# Editing a minibinder against a putative SUMO

The target is the putative ubiquitin-like modifier SUMO from leotiomyceta.

Target sequence: MADNGTPSEAPAPPPVEHLNIKVTDNNNEVFFKIKRTTQLKKLMDAFCERQGKQLSTVRFLFDGTRVRPEDTPDSLDMADGDTLEVHQEQIGG

Starting binder: GVELTIESIRPDGDNIALTVRIRILDPSIRIEDLMRRIMDYLEKLPEVDAIYNEEDGGDVYSIIWLKDGTDAVAIFRALRRHLN

Modelled complex:
Amino acid sequence: MADNGTPSEAPAPPPVEHLNIKVTDNNNEVFFKIKRTTQLKKLMDAFCERQGKQLSTVRFLFDGTRVRPEDTPDSLDMADGDTLEVHQEQIGG
Amino acid sequence: GVELTIESIRPDGDNIALTVRIRILDPSIRIEDLMRRIMDYLEKLPEVDAIYNEEDGGDVYSIIWLKDGTDAVAIFRALRRHLN
């Protein structure tokens, strides 16, 4: 079926193909740019690998909500400039 | 200007992860401006799915996830040319 989407108006949202996401663990700030539809797995894996951590030992939180590897910025309703917090698993808490 | 070094090129699922270290040699270059130029350039490339940037002791450490089939060395060379 040919795409016949002629939504005469809709796109008021900013045409941001990538979102800027800060990731912080209280000691470091790092920056990611990632498409709204790309799974956050790459961000999470890269942060852990770069920091010498295992994914199973940390939790990624967005506005208090746990982020899973299959989540995307869209699925979490993230906006440009949002921050993910990284915490140790609740064994030290 | 700046000195770019490839730290690694590795497959990562459906992507190729290109890791680059960027050292500032010219003291007139501000790291904040450099990081902005890097991000602005790379986000325009259709081959780039994600970018990780980190300041490490005055250097920029970047991981660039490229679509499968992308010539990572060509991307590195283009980035080096753009920054210099």

All structures here are computed rather than measured, so read every effect on binding as a prediction.

## Glu43 to Gln, Lys67 to Glu

Say the binder changes glutamate 43 to glutamine and lysine 67 to glutamate: gain, loss, or no real change in binding?

No real change is predicted. On helix 1, Gln43 trades a salt bridge with target Lys33 for a hydrogen bond and adds packing against target His18. On strand 4, Glu67 replaces a like-charge encounter with target Lys35 with a salt bridge. The effects may cancel, and neither edit is kept.

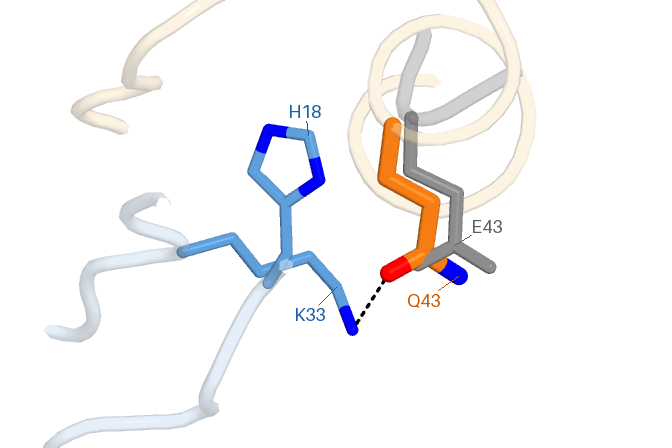
Glutamate 43 to glutamine beside target His18 and Lys33, with the old side chain gray, the new one orange and target residues blue. Throughout, dashed lines are the polar contacts of just the one model drawn; some don't hold up in repeat predictions, and the text doesn't count them.

## Glu43 to Lys, Ile51 to Ala

What's the likely effect of glutamate 43 to lysine with isoleucine 51 to alanine?

A predicted loss in binding. Lys43 puts positive charge beside target Lys33, where a salt bridge had been. On strand 3, Ala51 keeps the backbone hydrogen bond to that lysine but loses isoleucine's packing against it. Either could hurt, and both are dropped.

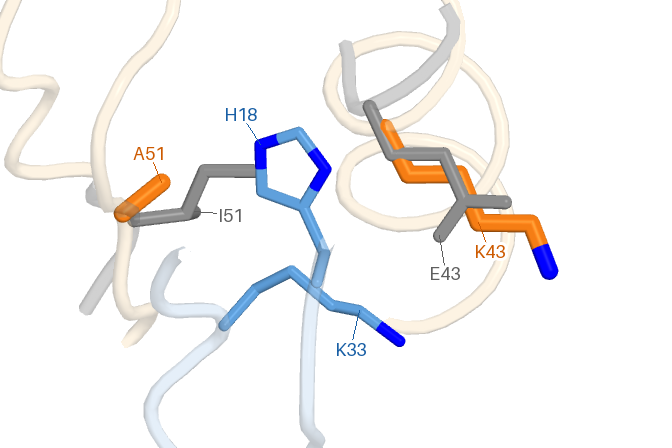
Glutamate 43 to lysine and isoleucine 51 to alanine, near target His18 and Lys33.

## Asp49 to Trp, Glu54 to Asp

If the parent sequence, the best design so far, changes aspartate 49 to tryptophan and glutamate 54 to aspartate, which way does binding move?

Downward, the prediction says. Both sit on strand 3. Trp49 lies against target Lys35 but forfeits their salt bridge, while the shorter Asp54 still pairs with target Arg50 and touches target Val30. The lost bridge or the shorter reach could be responsible. Neither edit stays.

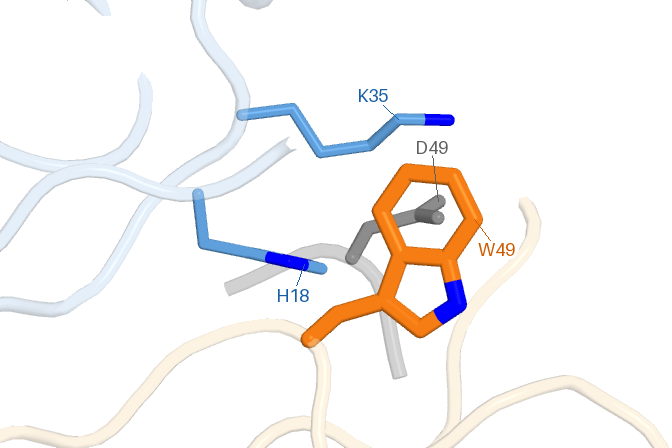
Aspartate 49 to tryptophan, with target His18 and Lys35.

## Arg10 to Ile, Glu43 to Asp

Does arginine 10 to isoleucine with glutamate 43 to aspartate improve binding, or is it a liability?

Neither; it is modelled as neutral. Strand 1 loses only a glancing contact with target Glu49. Asp43 preserves the salt bridge to target Lys33 and hydrogen-bonds to target His18, so a shorter acid seems adequate here. The parent sequence stands.

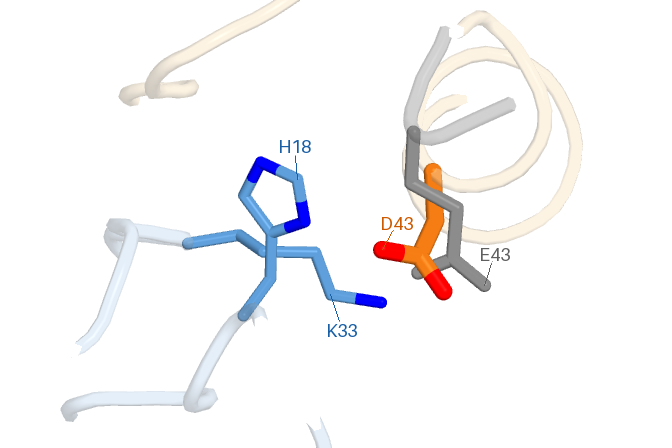
Glutamate 43 to aspartate, with target His18 and Lys33.

## Asp12 to Tyr, Asn15 to Tyr

Are aspartate 12 to tyrosine and asparagine 15 to tyrosine likely to hurt the interaction?

Yes, they are expected to hurt it. On strand 1, Asp12 only grazes target Lys42, whereas Tyr12 hydrogen-bonds to target Glu49. On strand 2, Tyr15 still rests against target Lys42 but loses asparagine's hydrogen bond. That loss may outweigh the contacts gained here and elsewhere, and the pair is dropped.

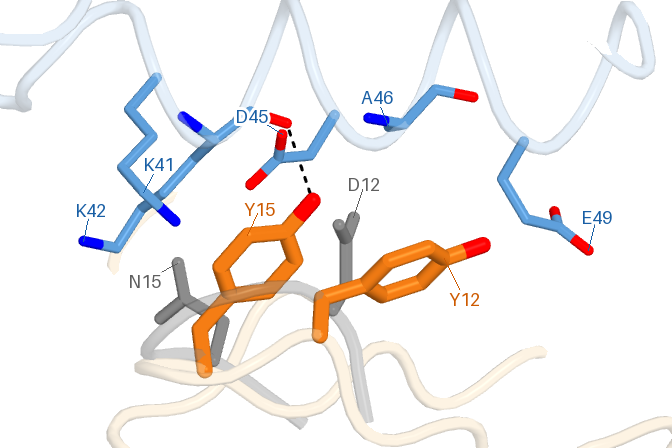
Asparagine 15 to tyrosine and aspartate 12 to tyrosine near target Lys42 and Glu49, with the old binder laid onto the new pose.

## Arg10 to Val, Tyr61 to Gln

Do arginine 10 to valine and tyrosine 61 to glutamine cost us anything?

No cost; predicted binding holds. Val10 gives up a marginal touch on target Glu49. On strand 4, Gln61 hydrogen-bonds to target Arg50 in place of tyrosine's packing, perhaps offsetting binder Asp56's lost salt bridge to that arginine. Neither edit is kept.

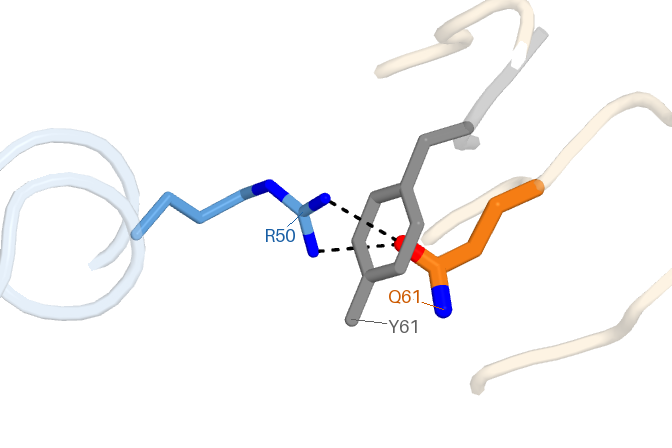
Tyrosine 61 to glutamine, beside target Arg50.

## Glu43 to Met, Tyr61 to Lys

Say we introduce glutamate 43 to methionine and tyrosine 61 to lysine: gain, loss, or no real change?

A computed loss. Met43 spreads across target His18, Lys33, Ile34 and Lys35, and binder Asp40 takes over its salt bridge. Lys61, however, brings positive charge to target Arg50, which also loses its pairing with binder Asp56. Repulsion is a plausible cause, and the parent sequence stands.

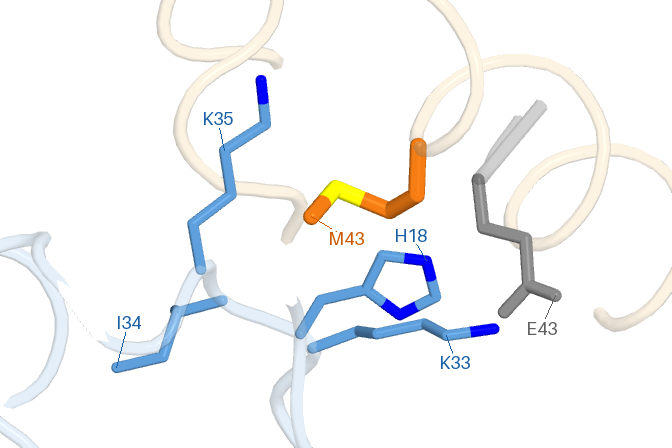
Glutamate 43 to methionine, with target His18, Lys33, Ile34 and Lys35.

## Tyr52 to Lys

What's the likely effect of tyrosine 52 to lysine?

A loss in predicted binding. On strand 3, Tyr52 lies against target Val30, Phe32 and Arg50. Lysine keeps the two hydrophobic contacts but sets its charge near the arginine, suggesting that this patch disfavors a positive neighbor. The edit is dropped.

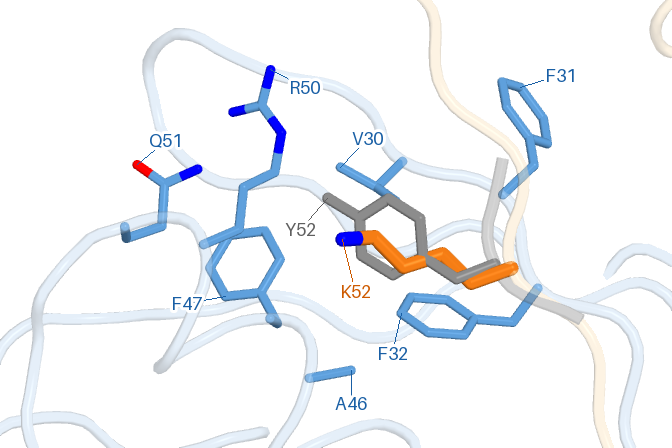
Tyrosine 52 to lysine, among target Val30, Phe32 and Arg50.

## Glu32 to Tyr, Tyr61 to Val

If the parent sequence acquires glutamate 32 to tyrosine and tyrosine 61 to valine, which way does binding move?

Upward, by prediction. On helix 1, Glu32 has no lasting contact, but Tyr32 settles against target Phe31, joined by binder Met35. The smaller Val61 only brushes target Arg50, which binder Ile63 now packs against. Covering the target's aromatic ring may outweigh binder Asp49's lost salt bridge to target Lys35, though neither edit is tested alone. Both are carried forward.

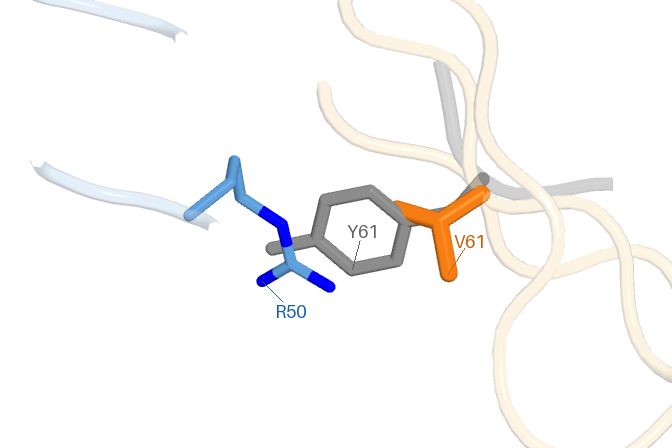
Tyrosine 61 to valine, beside target Arg50.

## Met35 to Trp, Glu54 to Gln

Does methionine 35 to tryptophan with glutamate 54 to glutamine improve binding, or is it a liability?

It is a large predicted liability. Trp35 meets target Phe31 as methionine does. Gln54 retains target Val30 but loses the packing and salt bridge with target Arg50 and a hydrogen bond to target Gln51. Binder Asp56 also lets go of that arginine. The broken network probably matters, though tryptophan's bulk may too. Both edits are dropped.

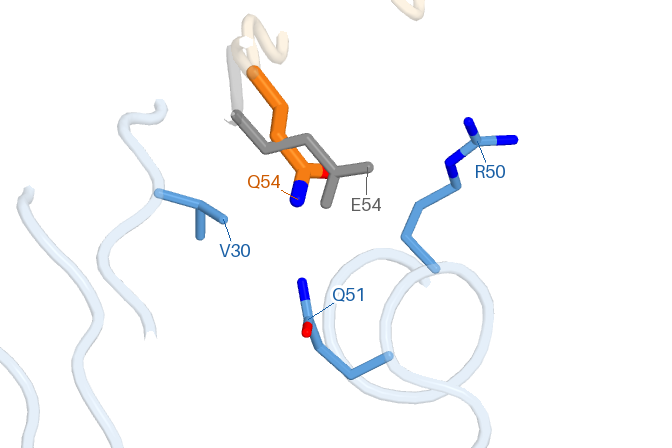
Glutamate 54 to glutamine, with target Val30, Arg50 and Gln51.

## Ala50 to Gly

Is alanine 50 to glycine likely to hurt the interaction?

No, the modelled interaction stays about the same. Without its methyl group, this strand 3 residue leaves target Ile34 and just skims target Lys33. Binder Asp49 regains its salt bridge to target Lys35 and binder Trp65 meets target Phe32, possibly compensating. Alanine stays.

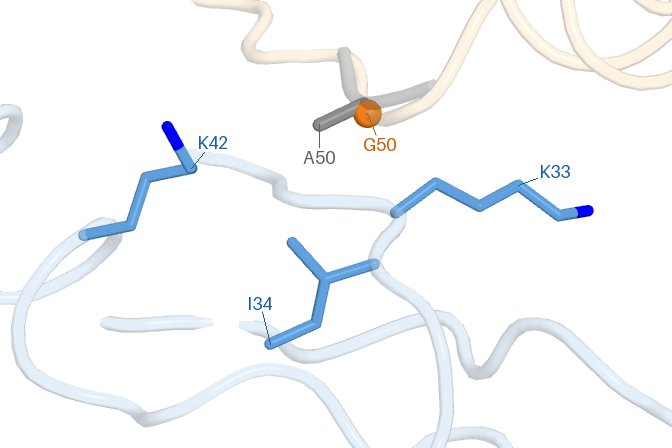
Alanine 50 to glycine, with target Lys33, Ile34 and Lys42.

## Ala50 to Trp, Tyr52 to Val

Do alanine 50 to tryptophan and tyrosine 52 to valine cost us anything?

Yes, predicted binding falls sharply. In the parent sequence, Ala50 touches target Ile34, and Tyr52 covers target Val30, Phe32 and Arg50. The variant cannot be placed reliably, so its contacts are unknown and crowding by tryptophan is only a guess. Neither edit stays.

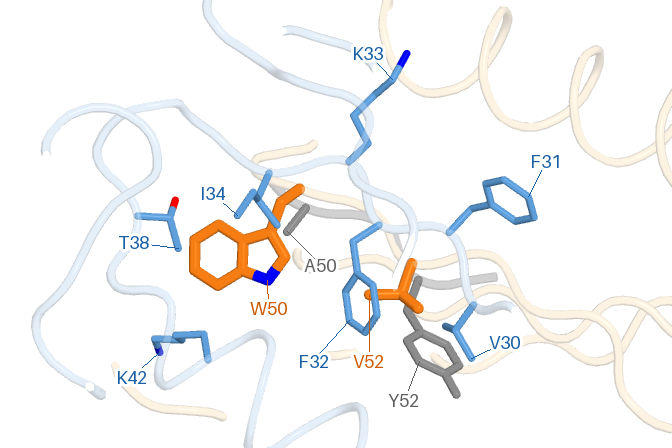
Tyrosine 52 to valine and alanine 50 to tryptophan, with target Val30, Phe32 and Ile34.

## Glu43 to Lys, Tyr52 to Phe

Say we combine glutamate 43 to lysine with tyrosine 52 to phenylalanine: gain, loss, or no real change?

A large predicted loss. No trustworthy bound arrangement emerges to explain it. Lys43 would replace the salt bridge to target Lys33 with repulsion, while Phe52 lacks only tyrosine's hydroxyl. The charge reversal is a suspect, but this step cannot separate the two. Both are dropped.

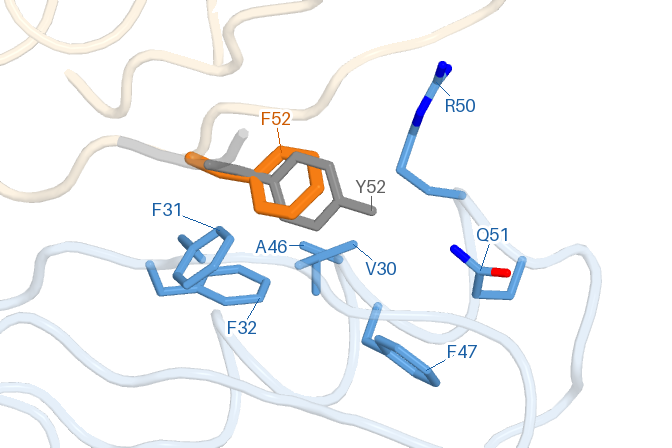
Tyrosine 52 to phenylalanine, with target Val30, Phe32 and Arg50.

## Ala17 to Arg, Tyr52 to Ala

What's the likely effect of alanine 17 to arginine with tyrosine 52 to alanine?

A predicted gain in binding. On strand 2, where alanine has no stable contact, the long Arg17 forms a salt bridge with target Glu49. Ala52 keeps target Phe32 while giving up target Val30 and Arg50, so the ring appears dispensable in this pairing. The credit cannot be divided, and both edits join the parent sequence.

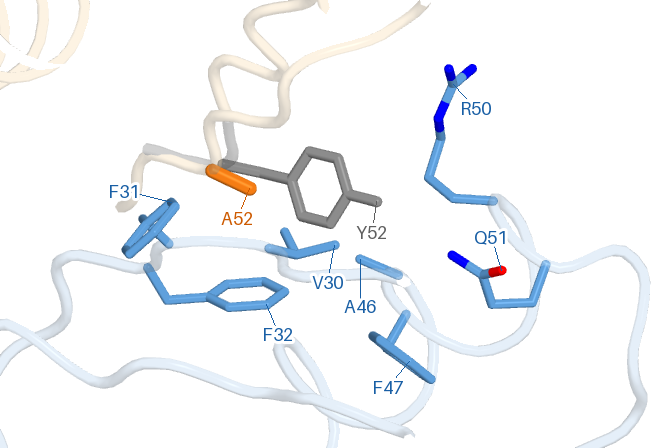
Tyrosine 52 to alanine, with target Val30, Phe32 and Arg50.

## Asn15 to Val, Glu43 to His

If the parent sequence takes on asparagine 15 to valine and glutamate 43 to histidine, where does binding go?

Probably nowhere; the prediction stays flat. Val15 loses the hydrogen bond to target Lys42, and His43 leans on target Lys33 without a salt bridge. Binder Glu54 gains a hydrogen bond to target Gln51, but the contacts do not fully explain the tolerance. Neither edit is kept.

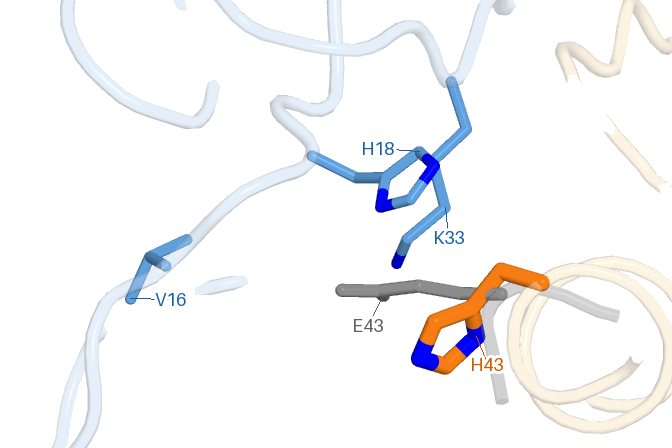
Glutamate 43 to histidine, with target Val16, His18 and Lys33.

## Met35 to Asn, Glu54 to Trp

Does methionine 35 to asparagine with glutamate 54 to tryptophan help, or is it a liability?

It is a liability for modelled binding. The short, polar Asn35 loses target Phe31, as does binder Tyr32. Trp54 still lies against target Val30 and Arg50 but cannot form the salt bridge, and binder Ile63 leaves that arginine. Damage to either patch could explain it, and the parent sequence stands.

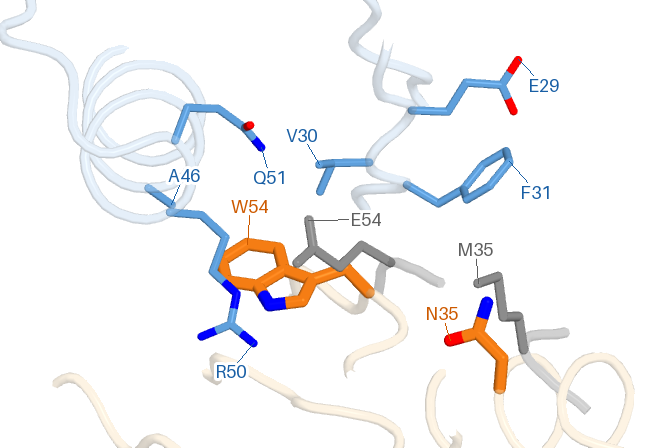
Glutamate 54 to tryptophan and methionine 35 to asparagine, with target Val30, Phe31 and Arg50.

## Met39 to Phe

Is methionine 39 to phenylalanine likely to hurt the interaction?

No, it is predicted to help. Either side chain on helix 1 contacts target Phe31, Phe32 and Lys33, so no new partner explains the gain. A rigid aromatic ring may fit this surface more snugly than flexible methionine. The edit is carried forward.

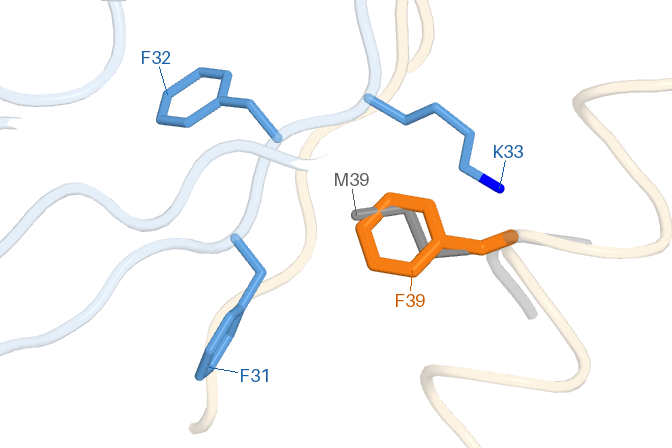
Methionine 39 to phenylalanine, with target Phe31, Phe32 and Lys33.

## Asp68 to Leu

Does aspartate 68 to leucine cost us anything?

No cost; computed binding holds. Neither residue at this loop position makes a lasting contact with the target, which probably explains the indifference. Aspartate stays.

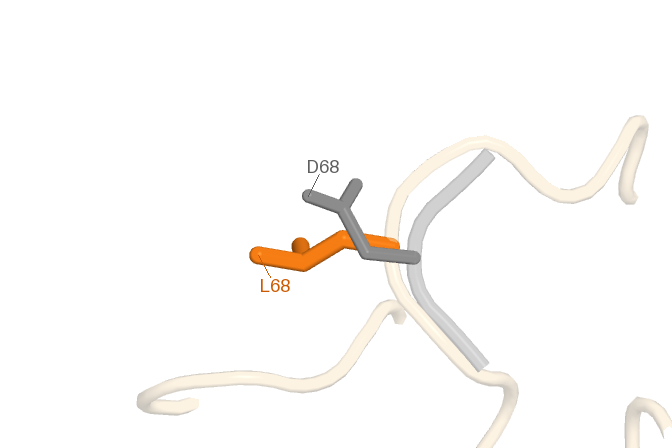
Aspartate 68 to leucine, with no target residue close enough to draw.

## What does this target want from a binder?

The best design is predicted to bind far better than the start. It carries glutamate 32 to tyrosine, tyrosine 61 to valine, alanine 17 to arginine, tyrosine 52 to alanine and methionine 39 to phenylalanine.

Final binder: GVELTIESIRPDGDNIRLTVRIRILDPSIRIYDLMRRIFDYLEKLPEVDAIANEEDGGDVVSIIWLKDGTDAVAIFRALRRHLN

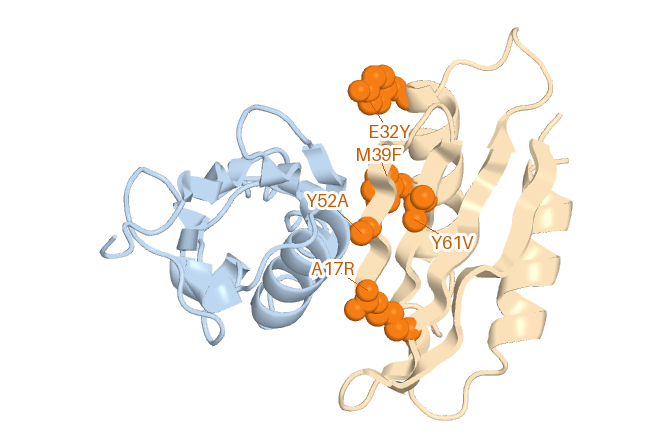
The final complex, with the target pale blue, the binder pale orange and side chains that differ from the start as orange spheres.

The predictions favor a paired strand with hydrophobic cover beside it. Binder Ile51 and Asn53 make backbone hydrogen bonds to target Lys33 and Phe31, while binder Tyr32, Met35 and Phe39 gather around that phenylalanine. Of the retained edits, only Phe39 shows its benefit in isolation. Binder Ala52 suffices against target Phe32 when Arg17 is present, and binder Trp65 covers target Lys42 and Ala46.

They also favor complementary charges: binder Glu54 and Asp56 at target Arg50, flanked by the binder's nonpolar Val61 and Ile63, and binder Arg10 and Arg17 at target Glu49. Binder Glu43 pairs with target Lys33, although variants with glutamine, aspartate or histidine there hold level.

The predictions argue against lysine at binder position 52. With less certainty, because the edits come in pairs, they also discourage lysine at 43 or 61, tryptophan at 50, and replacing Met35 or Glu54.